Biochemist: The target is profilin from Anaeramoeba flamelloides.

Target sequence: MSWDSYVETSFVGSGHVSMGAIVGFAGNVWAQTKGMNLKPDEVQRIYEGFDDLGKLFNNGIVIGGVKYIFLGGGEFLKGKKGQDGVIVYKTKTALVIGIYKEGIQTGNCLSVCGKFADWLSDNGY

Starting minibinder: SRAIIRMLLRTYKLYIDYILKKAKTVEEAEAGFAEALGLFEDNAADLGVSAEDRARMRRVLEEYYAEQLAPWKARQ

All structures and outcomes discussed here are computed predictions, unverified by measurement.

In the binder, R10 hydrogen-bonds to the backbone of target G73, and L47 rests against target K78. Verdict on R10Y with L47E?

Structural biologist: Strongly detrimental, as predicted, with no reliable bound arrangement. Either mutation could be responsible. The starting design remains the parent sequence, the best so far, on which each mutant is built.

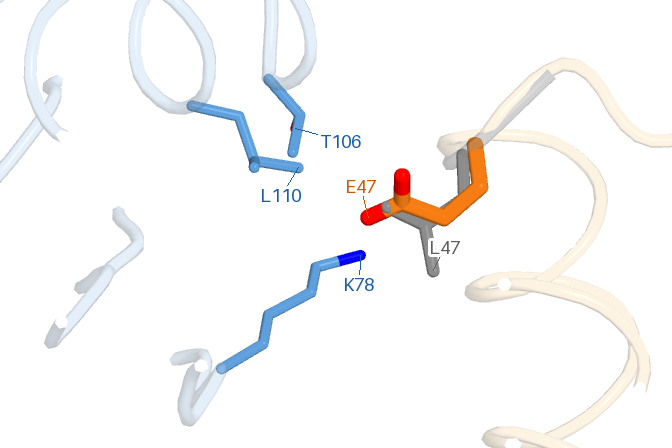
L47E laid onto the parent's pose near target K78, T106 and L110, with the old side chain gray, the new one orange and target residues blue. Dashes in these pictures mark polar contacts in a single prediction; a bond that most other predictions lack is treated as absent in the text.

Biochemist: Binder N43, on helix 2, touches and hydrogen-bonds to target L71 and K78. How does N43A bind compared with the parent sequence?

Structural biologist: About equally in the model, so it isn't kept. Alanine still touches L71, and a new salt bridge from binder D42 to target K80 may offset the lost hydrogen bonds.

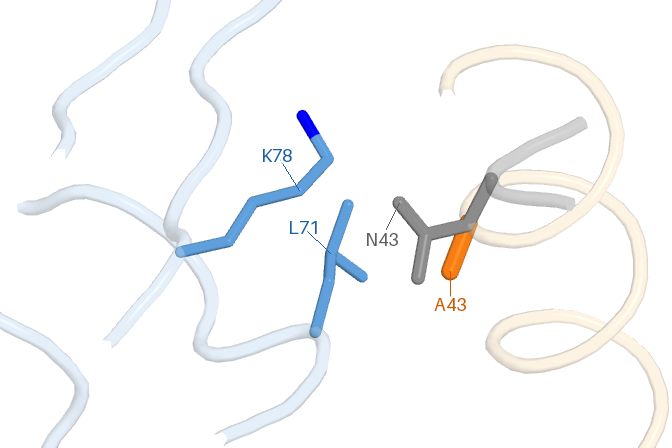
N43A beside target L71 and K78.

Biochemist: Binder T11, on helix 1, contacts target F57 and G72 and hydrogen-bonds to the G73 backbone. Does T11E push affinity up or down?

Structural biologist: Predicted affinity goes far down, and no convincing complex forms. A longer, charged side chain probably fits poorly so close to the target's backbone.

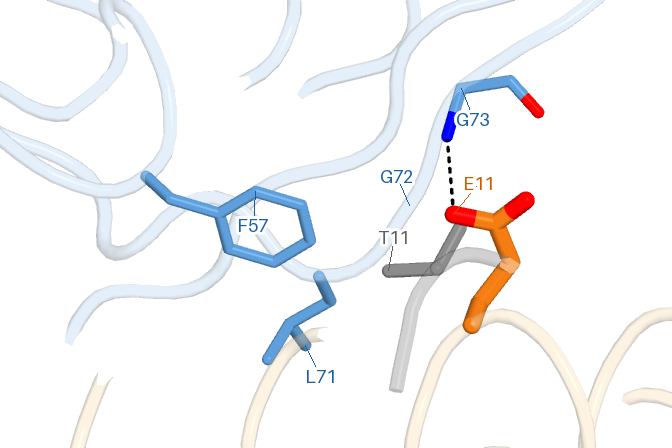
T11E among target F57, L71, G72 and G73.

Biochemist: Binder L8 only grazes target L71. Does L8P improve binding?

Structural biologist: No, it is predicted to bind worse, with its placement uncertain. Proline lacks the backbone NH that helices rely on, so it probably disturbs helix 1.

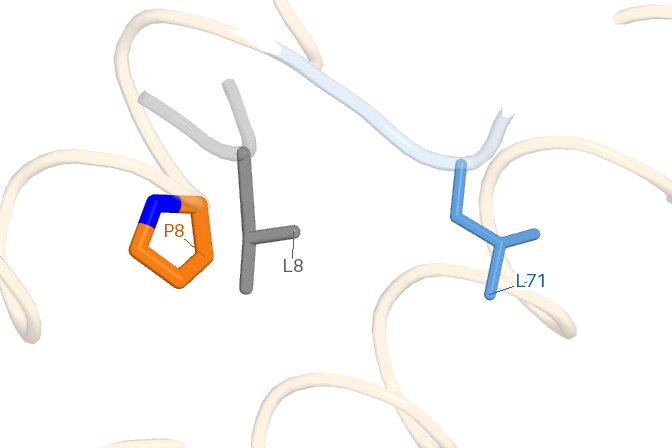
L8P near target L71.

Biochemist: Back to binder L47, on helix 2 against target K78. Could L47A cost some grip?

Structural biologist: Yes, the modelled grip loosens greatly, leaving no dependable pose. Alanine is probably too short to cover the hydrocarbon part of that lysine.

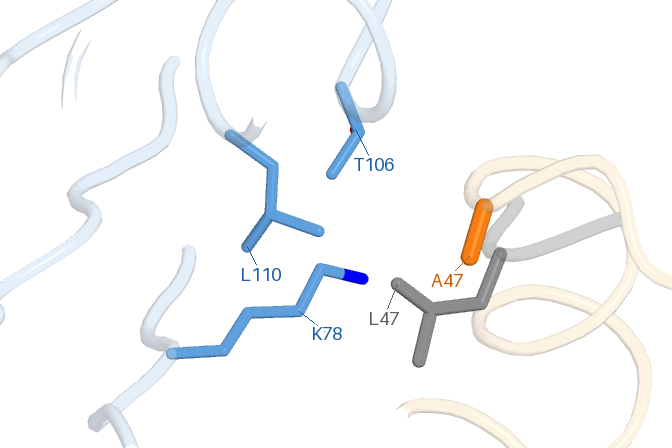
L47A facing target K78, T106 and L110.

Biochemist: Binder L14, on helix 1, leans on target L53. Would L14Q be an upgrade?

Structural biologist: No, the prediction is more of a wash, and leucine stays. Glutamine still meets L53, perhaps through its methylene groups, while binder Y18 gains contact with target G54.

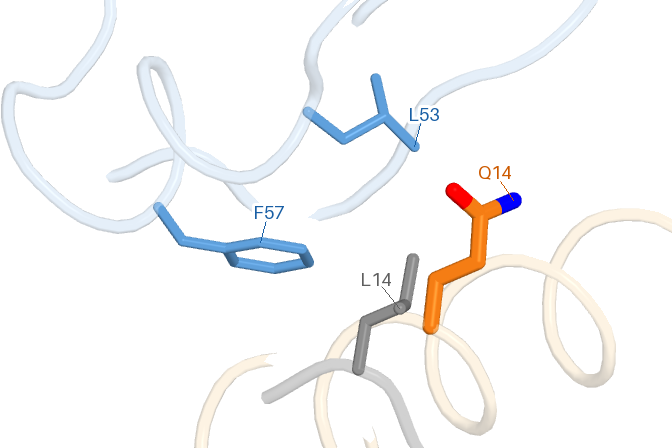
L14Q beside target L53 and F57.

Biochemist: Binder D46, on helix 2, forms salt bridges with target K78 and K80 and a hydrogen bond with T106. Verdict on D46M?

Structural biologist: Highly detrimental in the model, which cannot place the binder reliably. Neutral methionine presumably leaves both lysines without their shared countercharge.

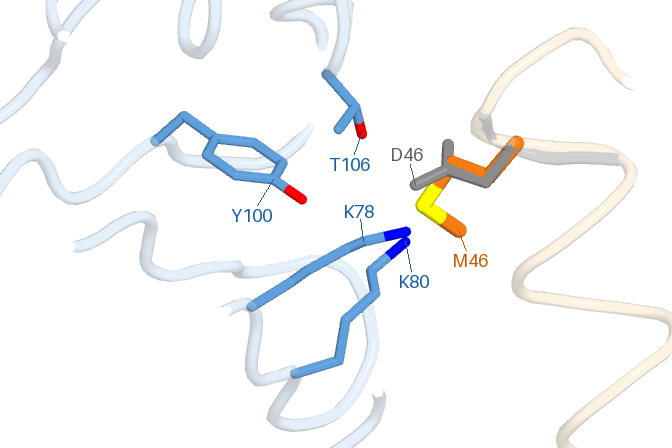
D46M laid onto the parent's pose near target K78, K80, Y100 and T106.

Biochemist: Binder M7, on helix 1, lies against target G73 and F76, while binder N43 engages target L71 and K78. How does M7E with N43Y compare with the parent sequence?

Structural biologist: It is expected to bind much more weakly, and no clear pose emerges. Burying a charge beside F76 or crowding L71 with tyrosine could each explain it, but the pair doesn't separate them.

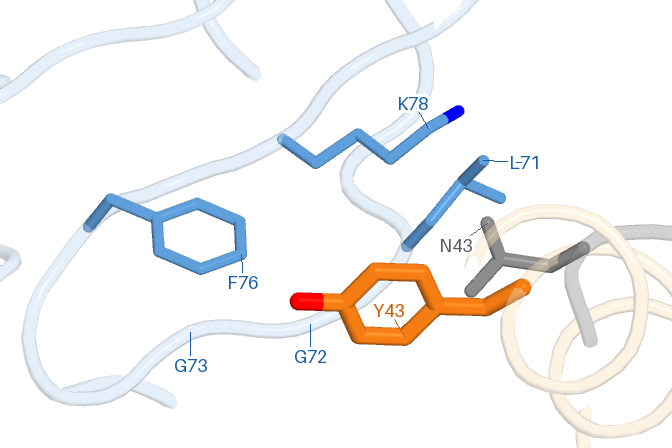
N43Y near target L71, G72, G73, F76 and K78.

Biochemist: Returning to binder L14 and its contact with target L53, which way does L14I push affinity?

Structural biologist: Up, by prediction, so this becomes the parent sequence. Isoleucine touches the same L53, so the contacts don't explain the gain.

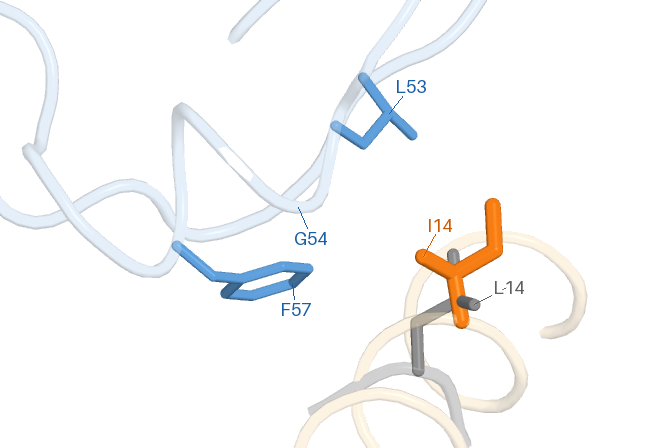
L14I beside target L53, G54 and F57.

Biochemist: Binder L47 still sits on target K78. Does L47F make it bind better?

Structural biologist: No, computed binding is worse, so leucine stays. The ring keeps K78 and also reaches target F76, which leaves the loss unexplained.

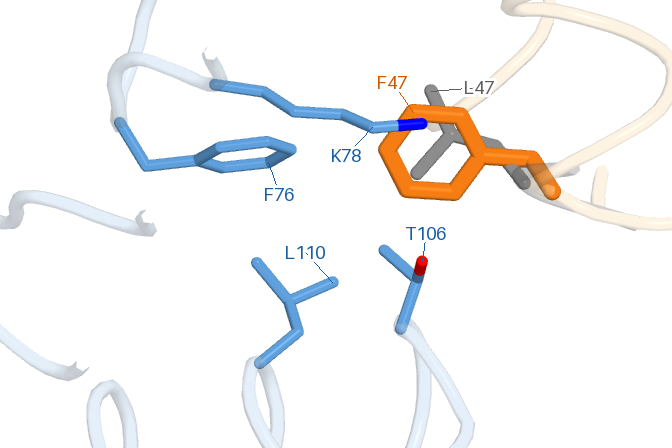
L47F among target F76, K78, T106 and L110.

Biochemist: Binder D46 pairs with target K78 and K80 and bonds to T106. Could D46Y loosen the grip?

Structural biologist: Yes, the predicted grip loosens sharply, with no trustworthy complex. Tyrosine can hydrogen-bond yet fares like methionine, suggesting that this site needs aspartate's charge, its compactness, or both.

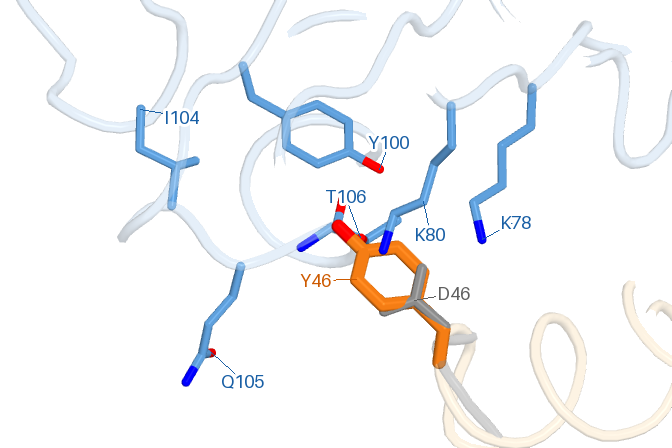
D46Y laid onto the parent's pose near target K78, K80, Y100 and T106.

Biochemist: Binder Y12, on helix 1, hydrogen-bonds to the backbone of target L71. Suppose we swap in Y12I. An upgrade?

Structural biologist: No, a predicted downgrade. Isoleucine makes no lasting target contact, probably because it lacks both the reach and the hydroxyl. Binder I14 also moves from target L53 to F57.

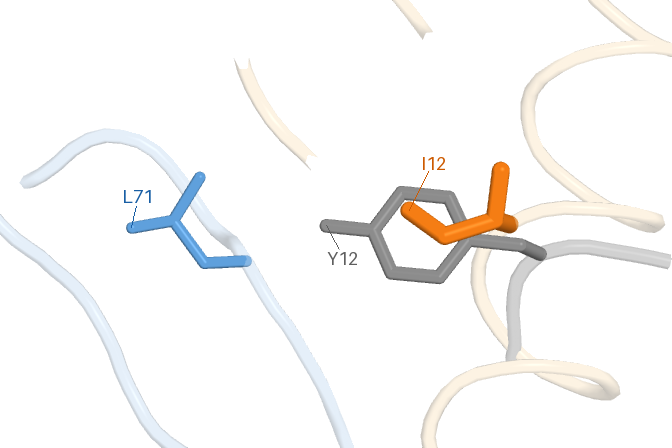
Y12I near target L71.

Biochemist: Binder M7 touches target G73 and F76, and binder N43 bonds to target L71 and K78. Verdict on M7F with N43A?

Structural biologist: Beneficial in the model, and both enter the parent sequence. F7 spreads over target G72, G73, G74 and F76, while A43 keeps L71. Binder Y12 adds packing against target F57, and binder D46 against its two lysines. Glycines leave backbone exposed, which may suit a flat ring. N43A alone looks neutral, hinting at F7, though that comparison uses an earlier parent.

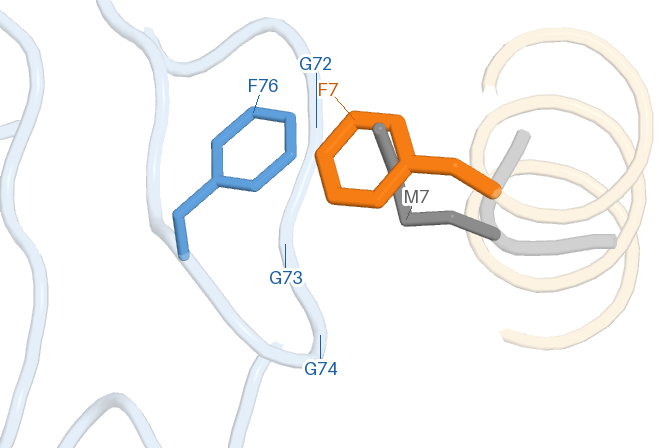
M7F beside target G72, G73, G74 and F76.

Biochemist: Binder Y12 now touches target F57 and L71 and keeps its hydrogen bond. How does Y12W bind compared with the parent sequence?

Structural biologist: Far more weakly, the model suggests, with no settled placement. Tryptophan may be too bulky, and like isoleucine it lacks tyrosine's hydroxyl.

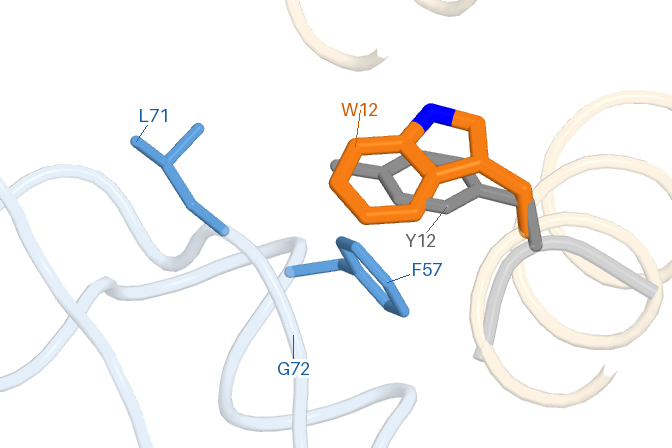
Y12W near target F57, L71 and G72.

Biochemist: In this parent sequence, binder L47 again contacts target K78. Does L47F move affinity up or down here?

Structural biologist: Up, in this prediction, and it is carried forward. F47 meets target F76, K78 and now T106, although binder D46 loses packing with K78 and a hydrogen bond to target Y100. Only M7F and N43A distinguish this from the earlier L47F mutant, so they may let the ring seat differently.

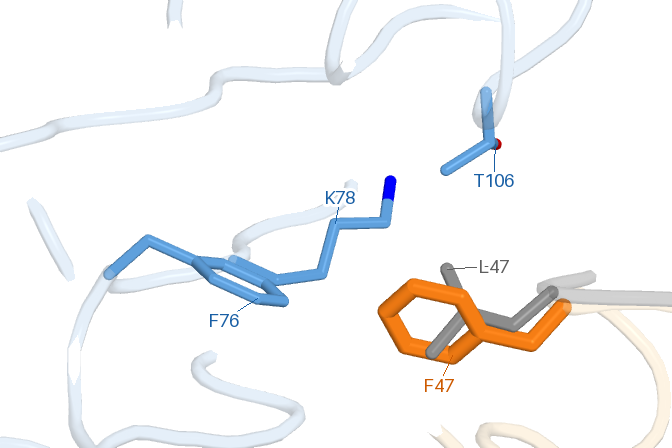
L47F against target F76, K78 and T106.

Biochemist: Binder F7 covers target G72 to G74 and F76. Binder Y18, further along helix 1, touches target G54 and N58 and hydrogen-bonds to the latter. Does F7M with Y18F improve binding?

Structural biologist: No, predicted binding is much worse. M7 misses G74, and F18 keeps its packing but loses the hydrogen bond. Either loss could matter.

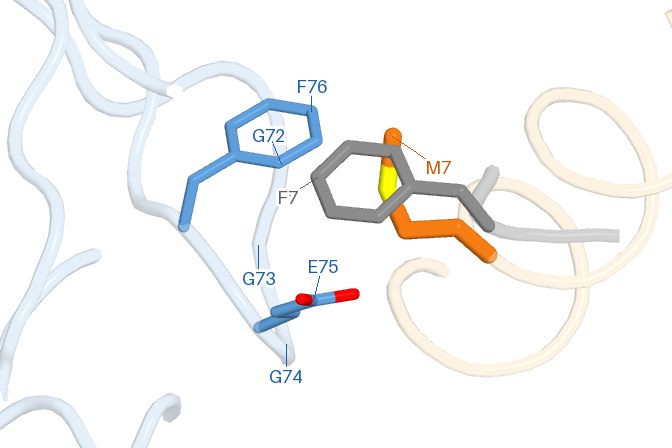
F7M, from the double mutant, beside target G72 through F76.

Biochemist: Could F7M alone, on that same glycine stretch and F76, cost some grip?

Structural biologist: Yes, the modelled grip loosens, so phenylalanine stays. Methionine again misses target G74, supporting the value of the ring's coverage. The drop is smaller than the double mutant's, suggesting that binder Y18's hydroxyl helps too.

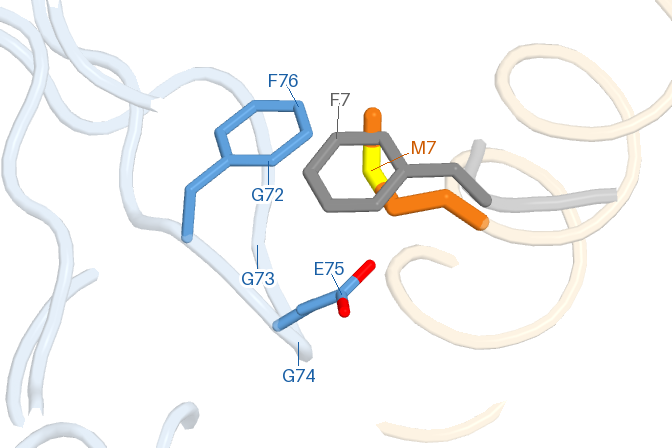
F7M alone beside target G72 through F76.

Biochemist: Binder F7 still covers that patch, while binder E41, on helix 2, has no consistent target contact. Would F7R with E41D be an upgrade?

Structural biologist: Yes, a predicted upgrade, and both are kept. The pose shifts: R7 forms salt bridges with target E75 and D118, hydrogen-bonds to Y89, and lies against L110 and G114. Binder I4 reaches target G107, and binder R10 pairs with target E75. Binder T11 gives up target F57, G72 and its G73 hydrogen bond, packing against G73 instead. D41 still has no stable partner. Arginine's reach to the acidic residues is the likelier cause, but no mutant isolates it.

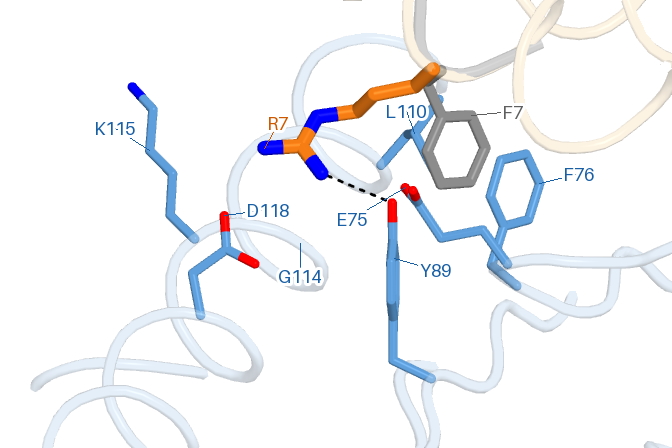
F7R, with the old binder laid onto the new pose, near target E75, Y89, L110, G114 and D118.

Biochemist: Which design is best overall?

Structural biologist: That one, carrying M7R, L14I, E41D, N43A and L47F. It is predicted to bind far better than the start, with a confidently modelled interface.

Final sequence: SRAIIRRLLRTYKIYIDYILKKAKTVEEAEAGFAEALGLFDDAAADFGVSAEDRARMRRVLEEYYAEQLAPWKARQ

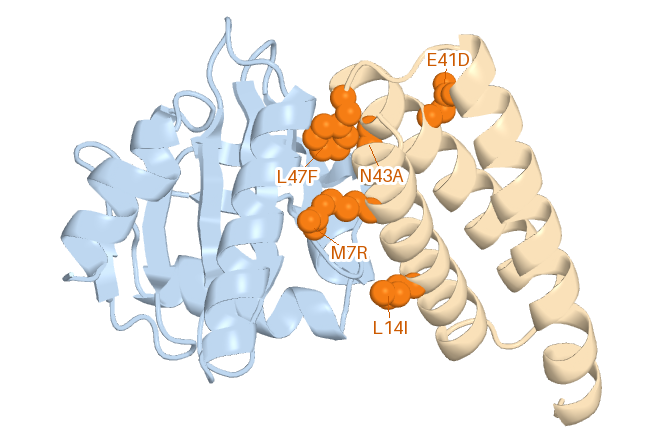
The whole final complex, with the target pale blue, the binder pale orange and side chains differing from the start as orange spheres.

Biochemist: So what does this target want from a binder?

Structural biologist: On binder helix 2, the predictions favor aspartate at 46 for target K78 and K80, beside a large hydrophobic residue at 47. Phenylalanine there ends up against target F76, K78, I87, T106 and L110, but it beats leucine only after positions 7 and 43 change. Alanine suffices at 43.

On helix 1, they favor threonine at 11, close to the target's glycine-rich loop, and tyrosine at 12 for the backbone of target L71. Isoleucine is preferred at 14, and probably tyrosine at 18, which finally hydrogen-bonds to target D52 and G54. Position 7 can offer a ring to the glycines or, in the best design, an arginine to target E75 and D118.

They argue against neutral replacements at 46, alanine at 47, glutamate at 11, isoleucine or tryptophan at 12, and proline within helix 1. Most of these preferences come from before the pose shift, and as L47F shows, a mutation's predicted effect can reverse when other positions change.